Client: A histidine on one of the target's helices sits beside a strand that is open to pairing. The protein is a Tol-pal system-associated acyl-CoA thioesterase from Pseudomonadota.

The target sequence: MPAHQFPVRVYYEDTDHGGVVYHANYLKFMERARTEFMRSRGVELDQCEAQFDVIFAVTTAHVHFIKPARFNELLTVHTSIKKCAGARIYFEQRISRQHADEPPCELIHADITVASISRHGAVRRIPQQLQQCLTT

The starting nanobody: EVQLVESGGGLVQPGGSLRLSCAASGFTGTLESMAWFRQAPGKEREFVAESVSSVAFIYGASVVGRFTMSRDDSKNTVYLQMNSLRAEDTAVYYCAARIRDSSGIRYRYWGQGTLVTVSS

Modelled complex:
């Protein structure tokens, strides 16, 4: 199956004076995309907390910056799971920009690890029901 | 007054390693991020790496896999471990910080730079 796709329009609030997206905002775009990925697999994050006492916290984000995004570009965040094991989910995320009549241009490649924890910070194994949703 | 103090530059052979550091002080607001940029002679300033949180690091494509950034929040200091250095890594390396002041306005500050020369 192709990676999950989430569109993001770049607004002025996302950019510096030169119209280039602040690096930290790429992380915000990817976070929204992960939330929607989970939703598309039937996993509502507020319900995970309510039913399982599980939230997901980023423990590592390693981002390879290739090219900048600029004001008013339409980006696509691509999200897939590399591995779901124990208390961790290993995401691969990419951000591309598509111009009409051209192949998509890759801007960002990132490896992001989240941990399943309680609302009080204790490590939790990912419930089996959730693992089944996330792996297919 | 905000100060960014860089250290660790020098001369190194191709394939060698250096570790740069940059300490931020003299600010009254929030230190939101610290970054490394570099500028080789005759070229535009190039993004190298940025720490946007204690767990999130962004790297330029030309250095990914060779350079590793780390931070010590207790000292407001970031480090850049540069491995497998090449002649094209020769540049002045600049530390930058983004600081949000007490009024919520964000400013970017730059260090003076430290020269890294990769030559046999």
């Amino acid at each position: 199956m192709p990676a999950h796709q989430f569109p993001v329009r770049v607004y002025y609030e996302d950019t510096d004076h030169g119209g280039v997206v602040y690096h930290a905002n790429y992380l915000k775009f990817m976070e929204r995309a992960r939330t929607e990925f989970m939703r598309s697999r039937g996993v509502e994050l507020d319900q995970c907390e309510a039913q399982f006492d599980v939230i997901f916290a980023v423990t590592t984000a390693h981002v390879h910056f290739i090219k900048p995004a600029r004001f008013n570009e339409l980006l696509t965040v691509h999200t897939s799971i590399k591995k779901c094991a124990g208390a961790r989910i290993y995401f691969e995320q990419r951000i591309s920009r598509q111009h009409a009549d051209e192949p998509p241009c890759e801007l960002i490649h990132a490896d992001i690890t989240v941990a399943s924890i309680s609302r009080h910070g204790a490590v939790r194994r990912i419930p089996q029901q959730l693992q089944q949703c996330l792996t297919t | 007054e905000v100060q960014l103090v860089e250290s660790g530059g020098g001369l190194v052979q191709p394939g060698g390693s250096l570790r740069l550091s940059c300490a931020a002080s003299g600010f009254t607001g929030t230190l939101e991020s610290m970054a490394w940029f570099r500028q080789a002679p005759g070229k535009e300033r190039e993004f190298v790496a940025e720490s946007v949180s204690s767990v999130a690091f962004i790297y330029g494509a030309s250095v990914v896999g060779r350079f590793t950034m780390s931070r010590d929040d207790s000292k407001n200091t970031v480090y850049l471990q540069m491995n497998s250095l090449r002649a094209e890594d020769t540049a002045v390396y600049y530390c930058a910080a983004r600081i949000r002041d007490s009024s919520g306005i964000r400013y970017r500050y730059w260090g003076q730079g430290t020269l890294v020369t990769v030559s046999s």

How do they meet?

Consultant: Every structure and outcome here is a computed prediction, not an assay result. Numbering runs sequentially along each chain, without an antibody scheme. The binder's CDR2 loop pairs backbone to backbone with target Ala61, Val63 and Phe65. The histidine, His23, hydrogen-bonds to binder Glu50, while binder Arg98 in CDR3 rests on target Tyr22.

Client: True or false: swapping binder Val55 to Ala and Ile58 to Phe weakens predicted binding.

Consultant: False, it becomes much stronger, and this variant is now the incumbent, the design to beat. Ile58 touches target His23 and Val63; Phe58 also reaches Tyr26 and Leu27, plausibly filling a hydrophobic hollow between helix and strand. Ala55 loses contact with target Thr59 but keeps the backbone bond to Ala61. The two swaps share the credit.

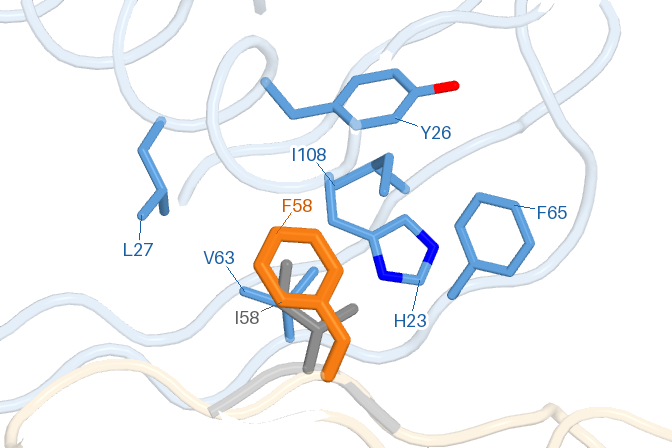
Ile58 to Phe near target His23, Tyr26, Leu27 and Val63, with the old side chain gray, the new one orange and target residues blue. In every panel, a dashed line is a polar contact in that particular model; the discussion ignores those that don't recur across predictions.

Client: Do Glu50 to Asn and Phe58 to Leu improve or worsen binding?

Consultant: They worsen it greatly in the prediction, leaving no reliable binding arrangement. Shorter, neutral Asn may miss the bond Glu50 makes to target His23, and Leu lacks Phe's broad ring.

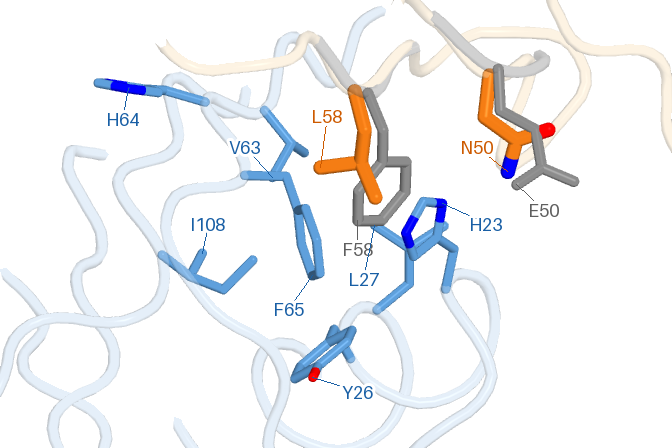
Glu50 to Asn and Phe58 to Leu, overlaid on the earlier pose near target His23, Tyr26 and Val63.

Client: Is Phe57 to Leu with Phe58 to Ile an upgrade?

Consultant: No, it's a large predicted downgrade, with uncertain placement. Binder Phe57 bonds to target Ala61 and Val63 through its backbone, which Leu could also do. That makes the lost ring at 58 the more obvious suspect.

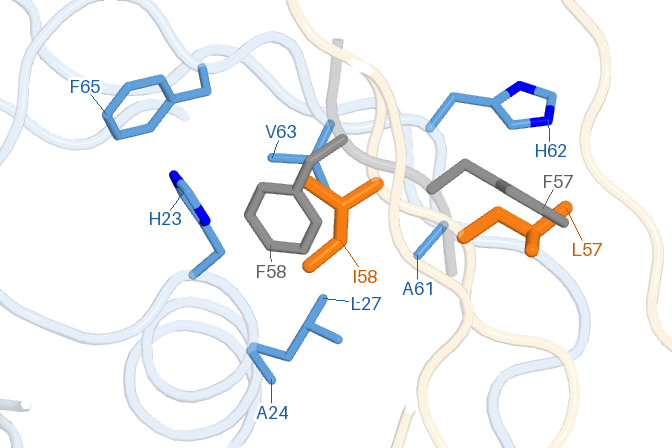
Phe57 to Leu and Phe58 to Ile near target His23, Ala61 and Val63.

Client: Do Glu50 to Leu and Phe57 to Met make the association less stable?

Consultant: Yes, far less stable as modelled, with no trustworthy pose. Leu's side chain cannot replace Glu50's hydrogen bond to target His23, though Met57 may also contribute.

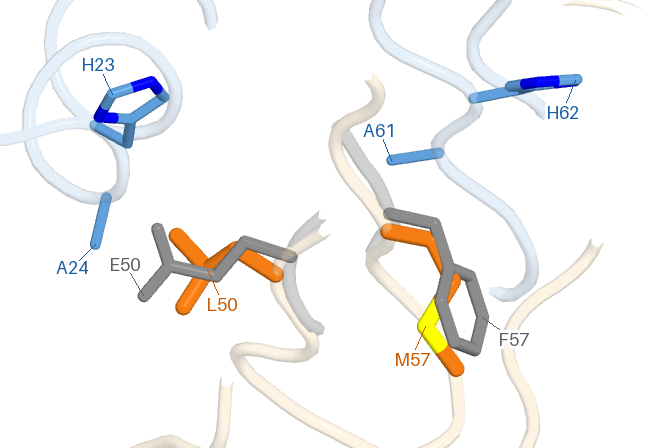
Glu50 to Leu and Phe57 to Met near target His23, Ala61 and His62.

Client: True or false: Ala56 to Ile with Phe58 to Met makes a weaker binder.

Consultant: True, it is predicted to be much weaker, and its position is unresolved. In the incumbent, CDR2's Ala56 lies against target Leu27. Branched Ile might crowd that spot, while flexible Met may fill the hollow less well than Phe.

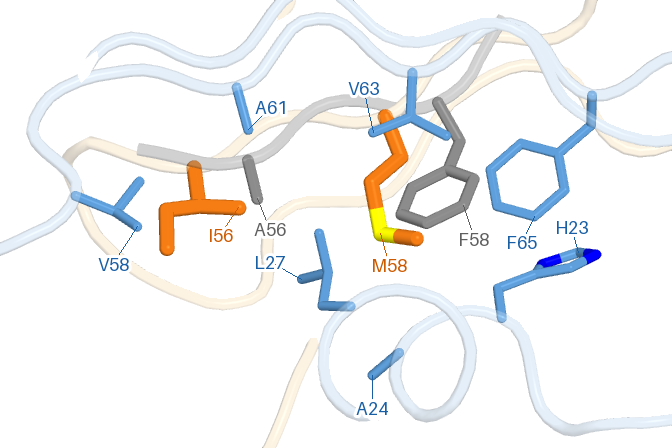
Ala56 to Ile and Phe58 to Met near target His23, Leu27 and Val63.

Client: Can you tell me whether Phe58 to Trp with Tyr59 to Asn helps or hurts?

Consultant: It hurts predicted binding badly, and no dependable pose emerges. Trp may be too large for Phe's space. Binder Tyr59 bonds to the backbone of target Val63 and Phe65, and Asn is less suited to a strand.

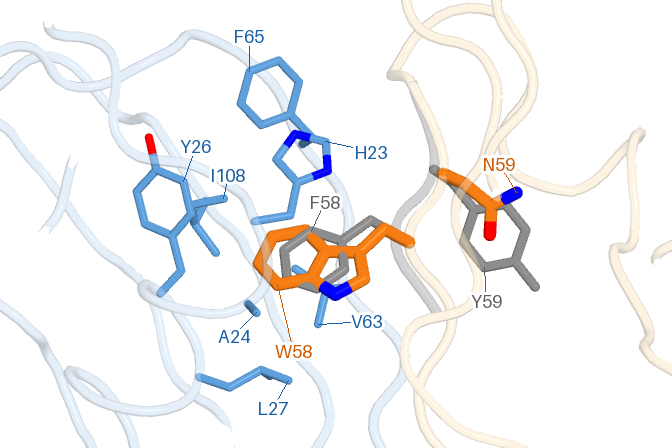
Phe58 to Trp and Tyr59 to Asn near target His23, Val63 and Phe65.

Client: Is Ala55 to Pro with Arg98 to Leu an upgrade over the incumbent?

Consultant: No, it's a predicted downgrade. Pro55 keeps the bond to target Ala61 and adds contact with Val58 and Thr59, but Leu98 loses Arg's steady hold on Tyr22. That loss or proline's rigidity could outweigh the added packing.

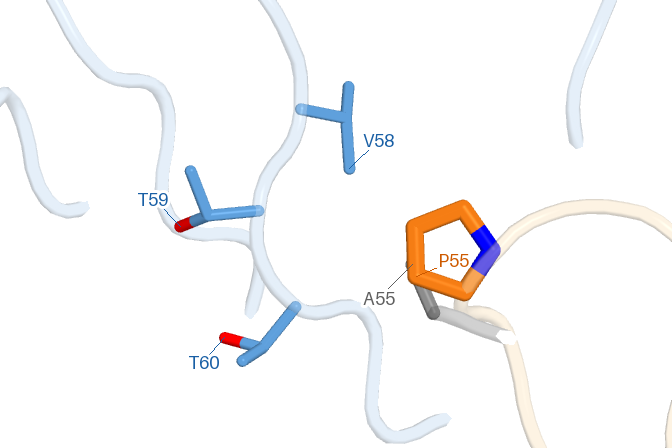
Ala55 to Pro beside target Val58, Thr59 and Thr60.

Client: Do Ala56 to Asn and Phe58 to Trp destabilize the complex?

Consultant: Yes, the computed association is much less stable, and too uncertain to read contacts from. Polar Asn seems a poor replacement for Ala against target Leu27, and Trp may again overfill the hollow.

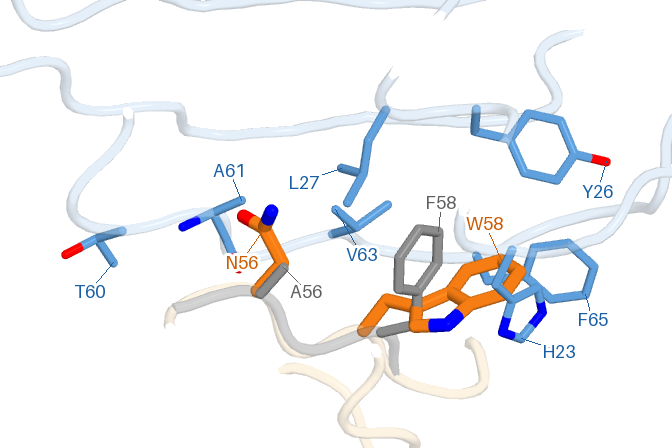
Ala56 to Asn and Phe58 to Trp, overlaid on the earlier pose near target His23, Leu27 and Val63.

Client: True or false: Phe58 to Ile with Tyr59 to Gly weakens binding.

Consultant: True, predicted binding falls sharply, without a convincing pose. Ile gives up the ring that reaches target Tyr26 and Leu27, and flexible Gly may loosen the pairing with Val63 and Phe65.

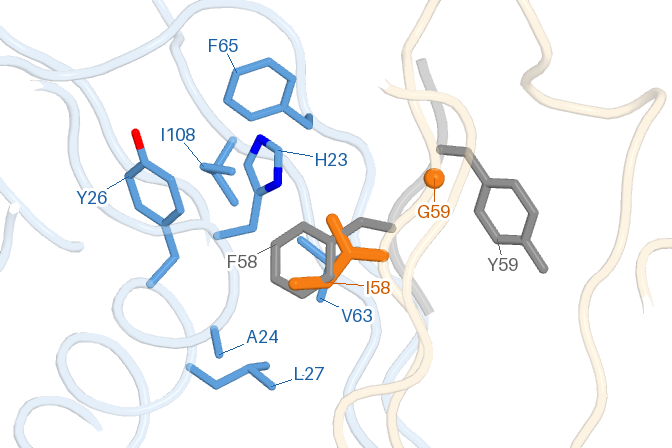
Phe58 to Ile and Tyr59 to Gly near target Tyr26, Leu27, Val63 and Phe65.

Client: Do Ala55 to Thr and Phe58 to Val improve or worsen things?

Consultant: They worsen modelled binding greatly. Val58 keeps target His23 and Val63 but loses Tyr26 and Leu27. Thr55 keeps its backbone bond and touches target Thr59, and binder Val52 picks up Leu27, but these gains apparently cannot offset an underfilled hollow.

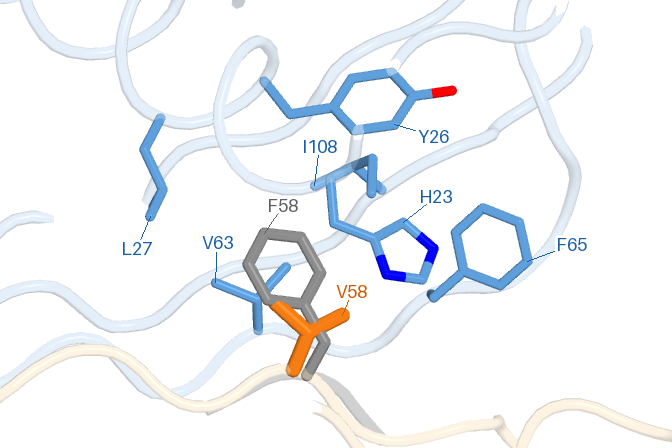
Phe58 to Val near target His23, Tyr26, Leu27 and Val63.

Client: Is Phe57 to Tyr with Arg98 to Leu an upgrade?

Consultant: Yes, it's a predicted upgrade and becomes the incumbent. Tyr57 keeps the backbone bonds to target Ala61 and Val63, and Leu98 now rests on Tyr22, as Arg does. Elsewhere, binder Glu50 adds packing against His23, Val52 against Leu27, and Phe58 against Ile108. That suggests snugger seating, though neither swap is isolated and Leu98 also appears in a weaker variant.

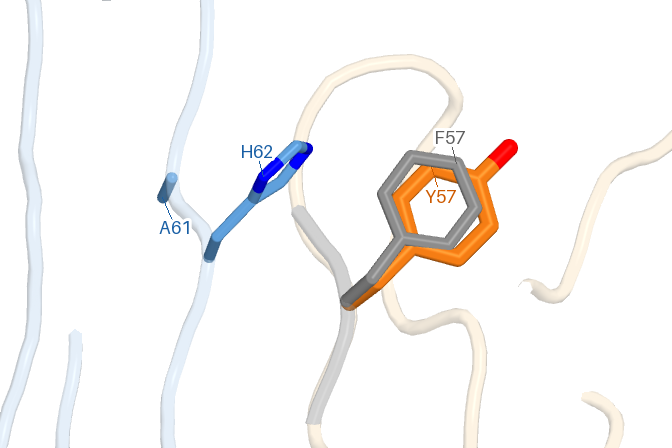
Phe57 to Tyr beside target Ala61 and His62.

Client: Do Tyr59 to Lys and Leu98 to Tyr make the association less stable?

Consultant: Yes, it is expected to be less stable. Lys59 preserves both backbone bonds, but Tyr98 has no lasting contact where Leu meets target Tyr22, and binder Val52 loses His23. Intact strand pairing seems insufficient alone.

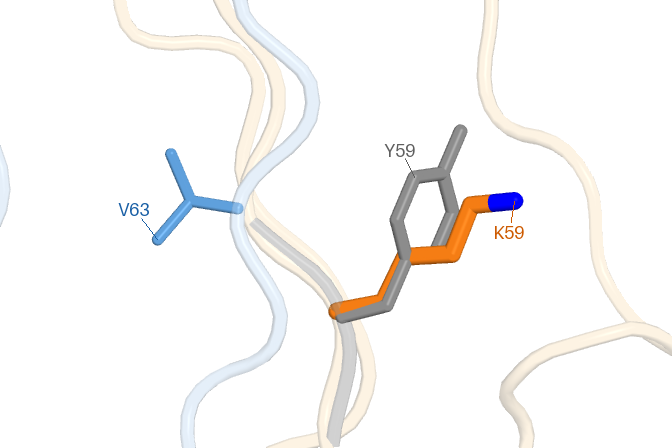
Tyr59 to Lys beside target Val63.

Client: True or false: Phe58 to Met with Leu98 to Trp makes a weaker binder.

Consultant: True, much weaker by prediction. Met58 keeps target His23 and Val63 and gains Phe65, but loses Tyr26, Leu27 and Ile108. Trp98 fails to settle on Tyr22, and binder Val52 leaves His23, so packing thins in several places.

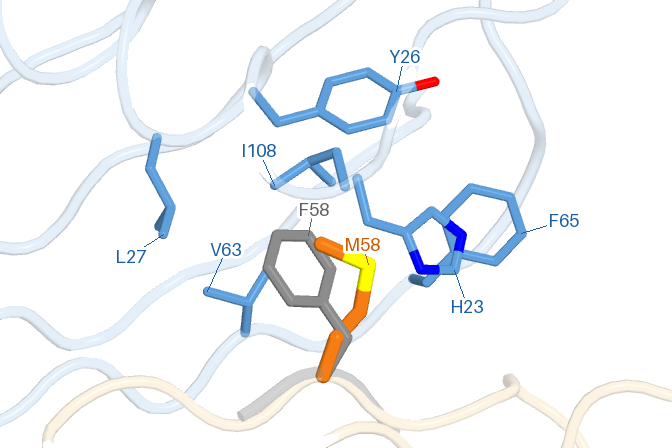
Phe58 to Met near target His23, Tyr26, Leu27, Phe65 and Ile108.

Client: Do Tyr57 to Ile and Leu98 to Tyr improve or worsen binding?

Consultant: They worsen predicted binding. Ile57 retains the backbone bonds, but Tyr98 again misses target Tyr22. Binder Val52 loses His23 and Phe58 loses Ile108, suggesting a looser fit.

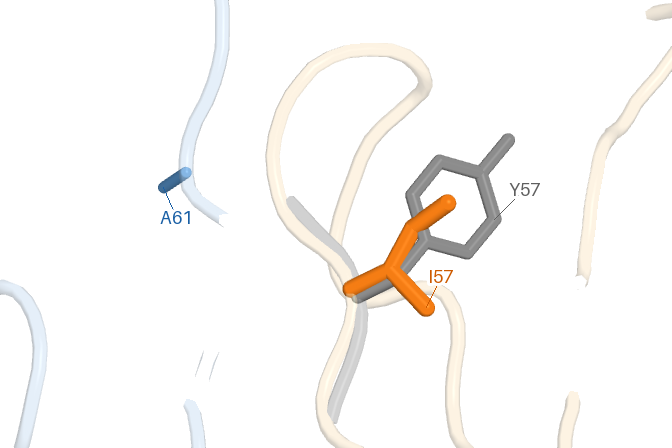
Tyr57 to Ile beside target Ala61.

Client: Is Glu50 to Ala with Leu98 to Val an upgrade?

Consultant: No, it's a large computed downgrade. Val98 still touches target Tyr22 and Ala50 still touches His23, but the hydrogen bond is gone, the likeliest cost. Binder Glu32 gains contact with target Ala24 and binder Arg108 forms a salt bridge with Asp16, while binder Arg106 comes near the like-charged target Lys28.

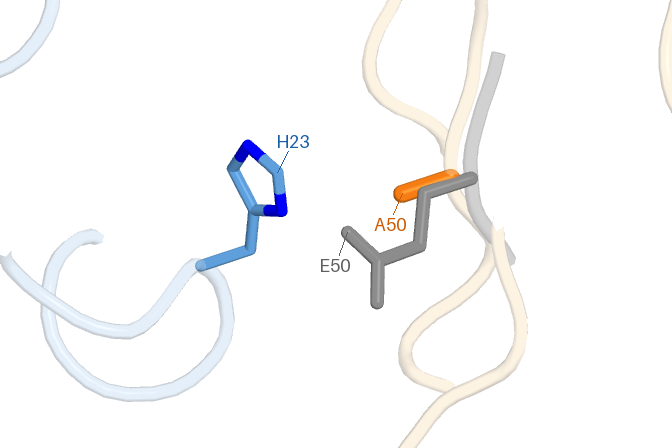
Glu50 to Ala beside target His23.

Client: Do Phe58 to Val and Tyr59 to Phe make the association less stable?

Consultant: Yes, far less stable in the model. Phe59 keeps the strand pairing. Val58 gains target Phe65 but loses Tyr26, Leu27 and Ile108, and binder Val52 loses His23, again pointing to an underfilled hollow.

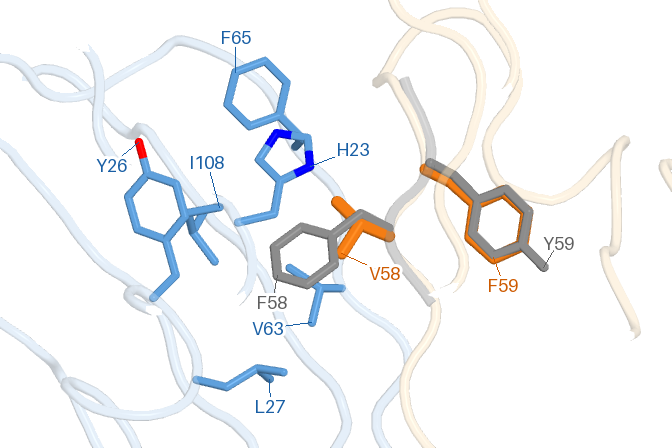
Phe58 to Val and Tyr59 to Phe near target Tyr26, Leu27, Phe65 and Ile108.

Client: Which design comes out best?

Consultant: The one carrying Val55 to Ala, Phe57 to Tyr, Ile58 to Phe and Arg98 to Leu. It is predicted to bind far better than the start, with a confidently modelled interface.

Its sequence: EVQLVESGGGLVQPGGSLRLSCAASGFTGTLESMAWFRQAPGKEREFVAESVSSAAYFYGASVVGRFTMSRDDSKNTVYLQMNSLRAEDTAVYYCAALIRDSSGIRYRYWGQGTLVTVSS

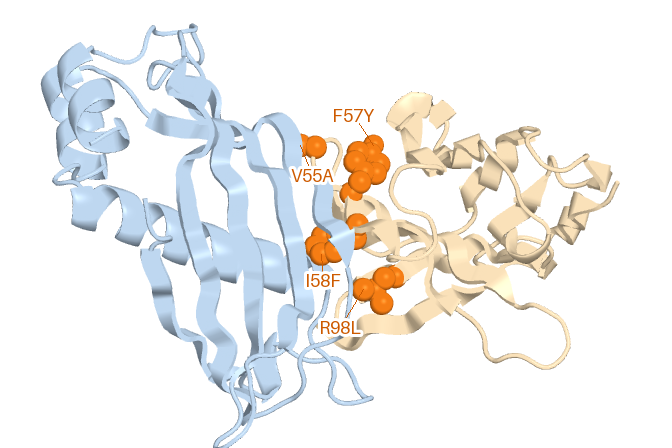
The whole final complex, with the target pale blue, the binder pale orange and side chains differing from the start as orange spheres.

Client: What does this target want from a binder?

Consultant: The predictions favor a CDR2 strand whose residues 55, 57 and 59 pair with the backbone of target Ala61, Val63 and Phe65, preferably with Ala at 55 and Tyr at the other two. They favor Phe58 filling the space among target His23, Tyr26, Leu27, Val63 and Ile108, Glu50 hydrogen-bonding to His23, and a small Ala56. At 98, Leu can rest on target Tyr22, whereas Tyr and Trp make no steady contact. Because swaps always come in pairs, these single-position preferences are inferences. The strongest warning is against replacing Phe58, with either aliphatic residues or Trp, or giving up Glu50: every such variant is predicted to bind far worse.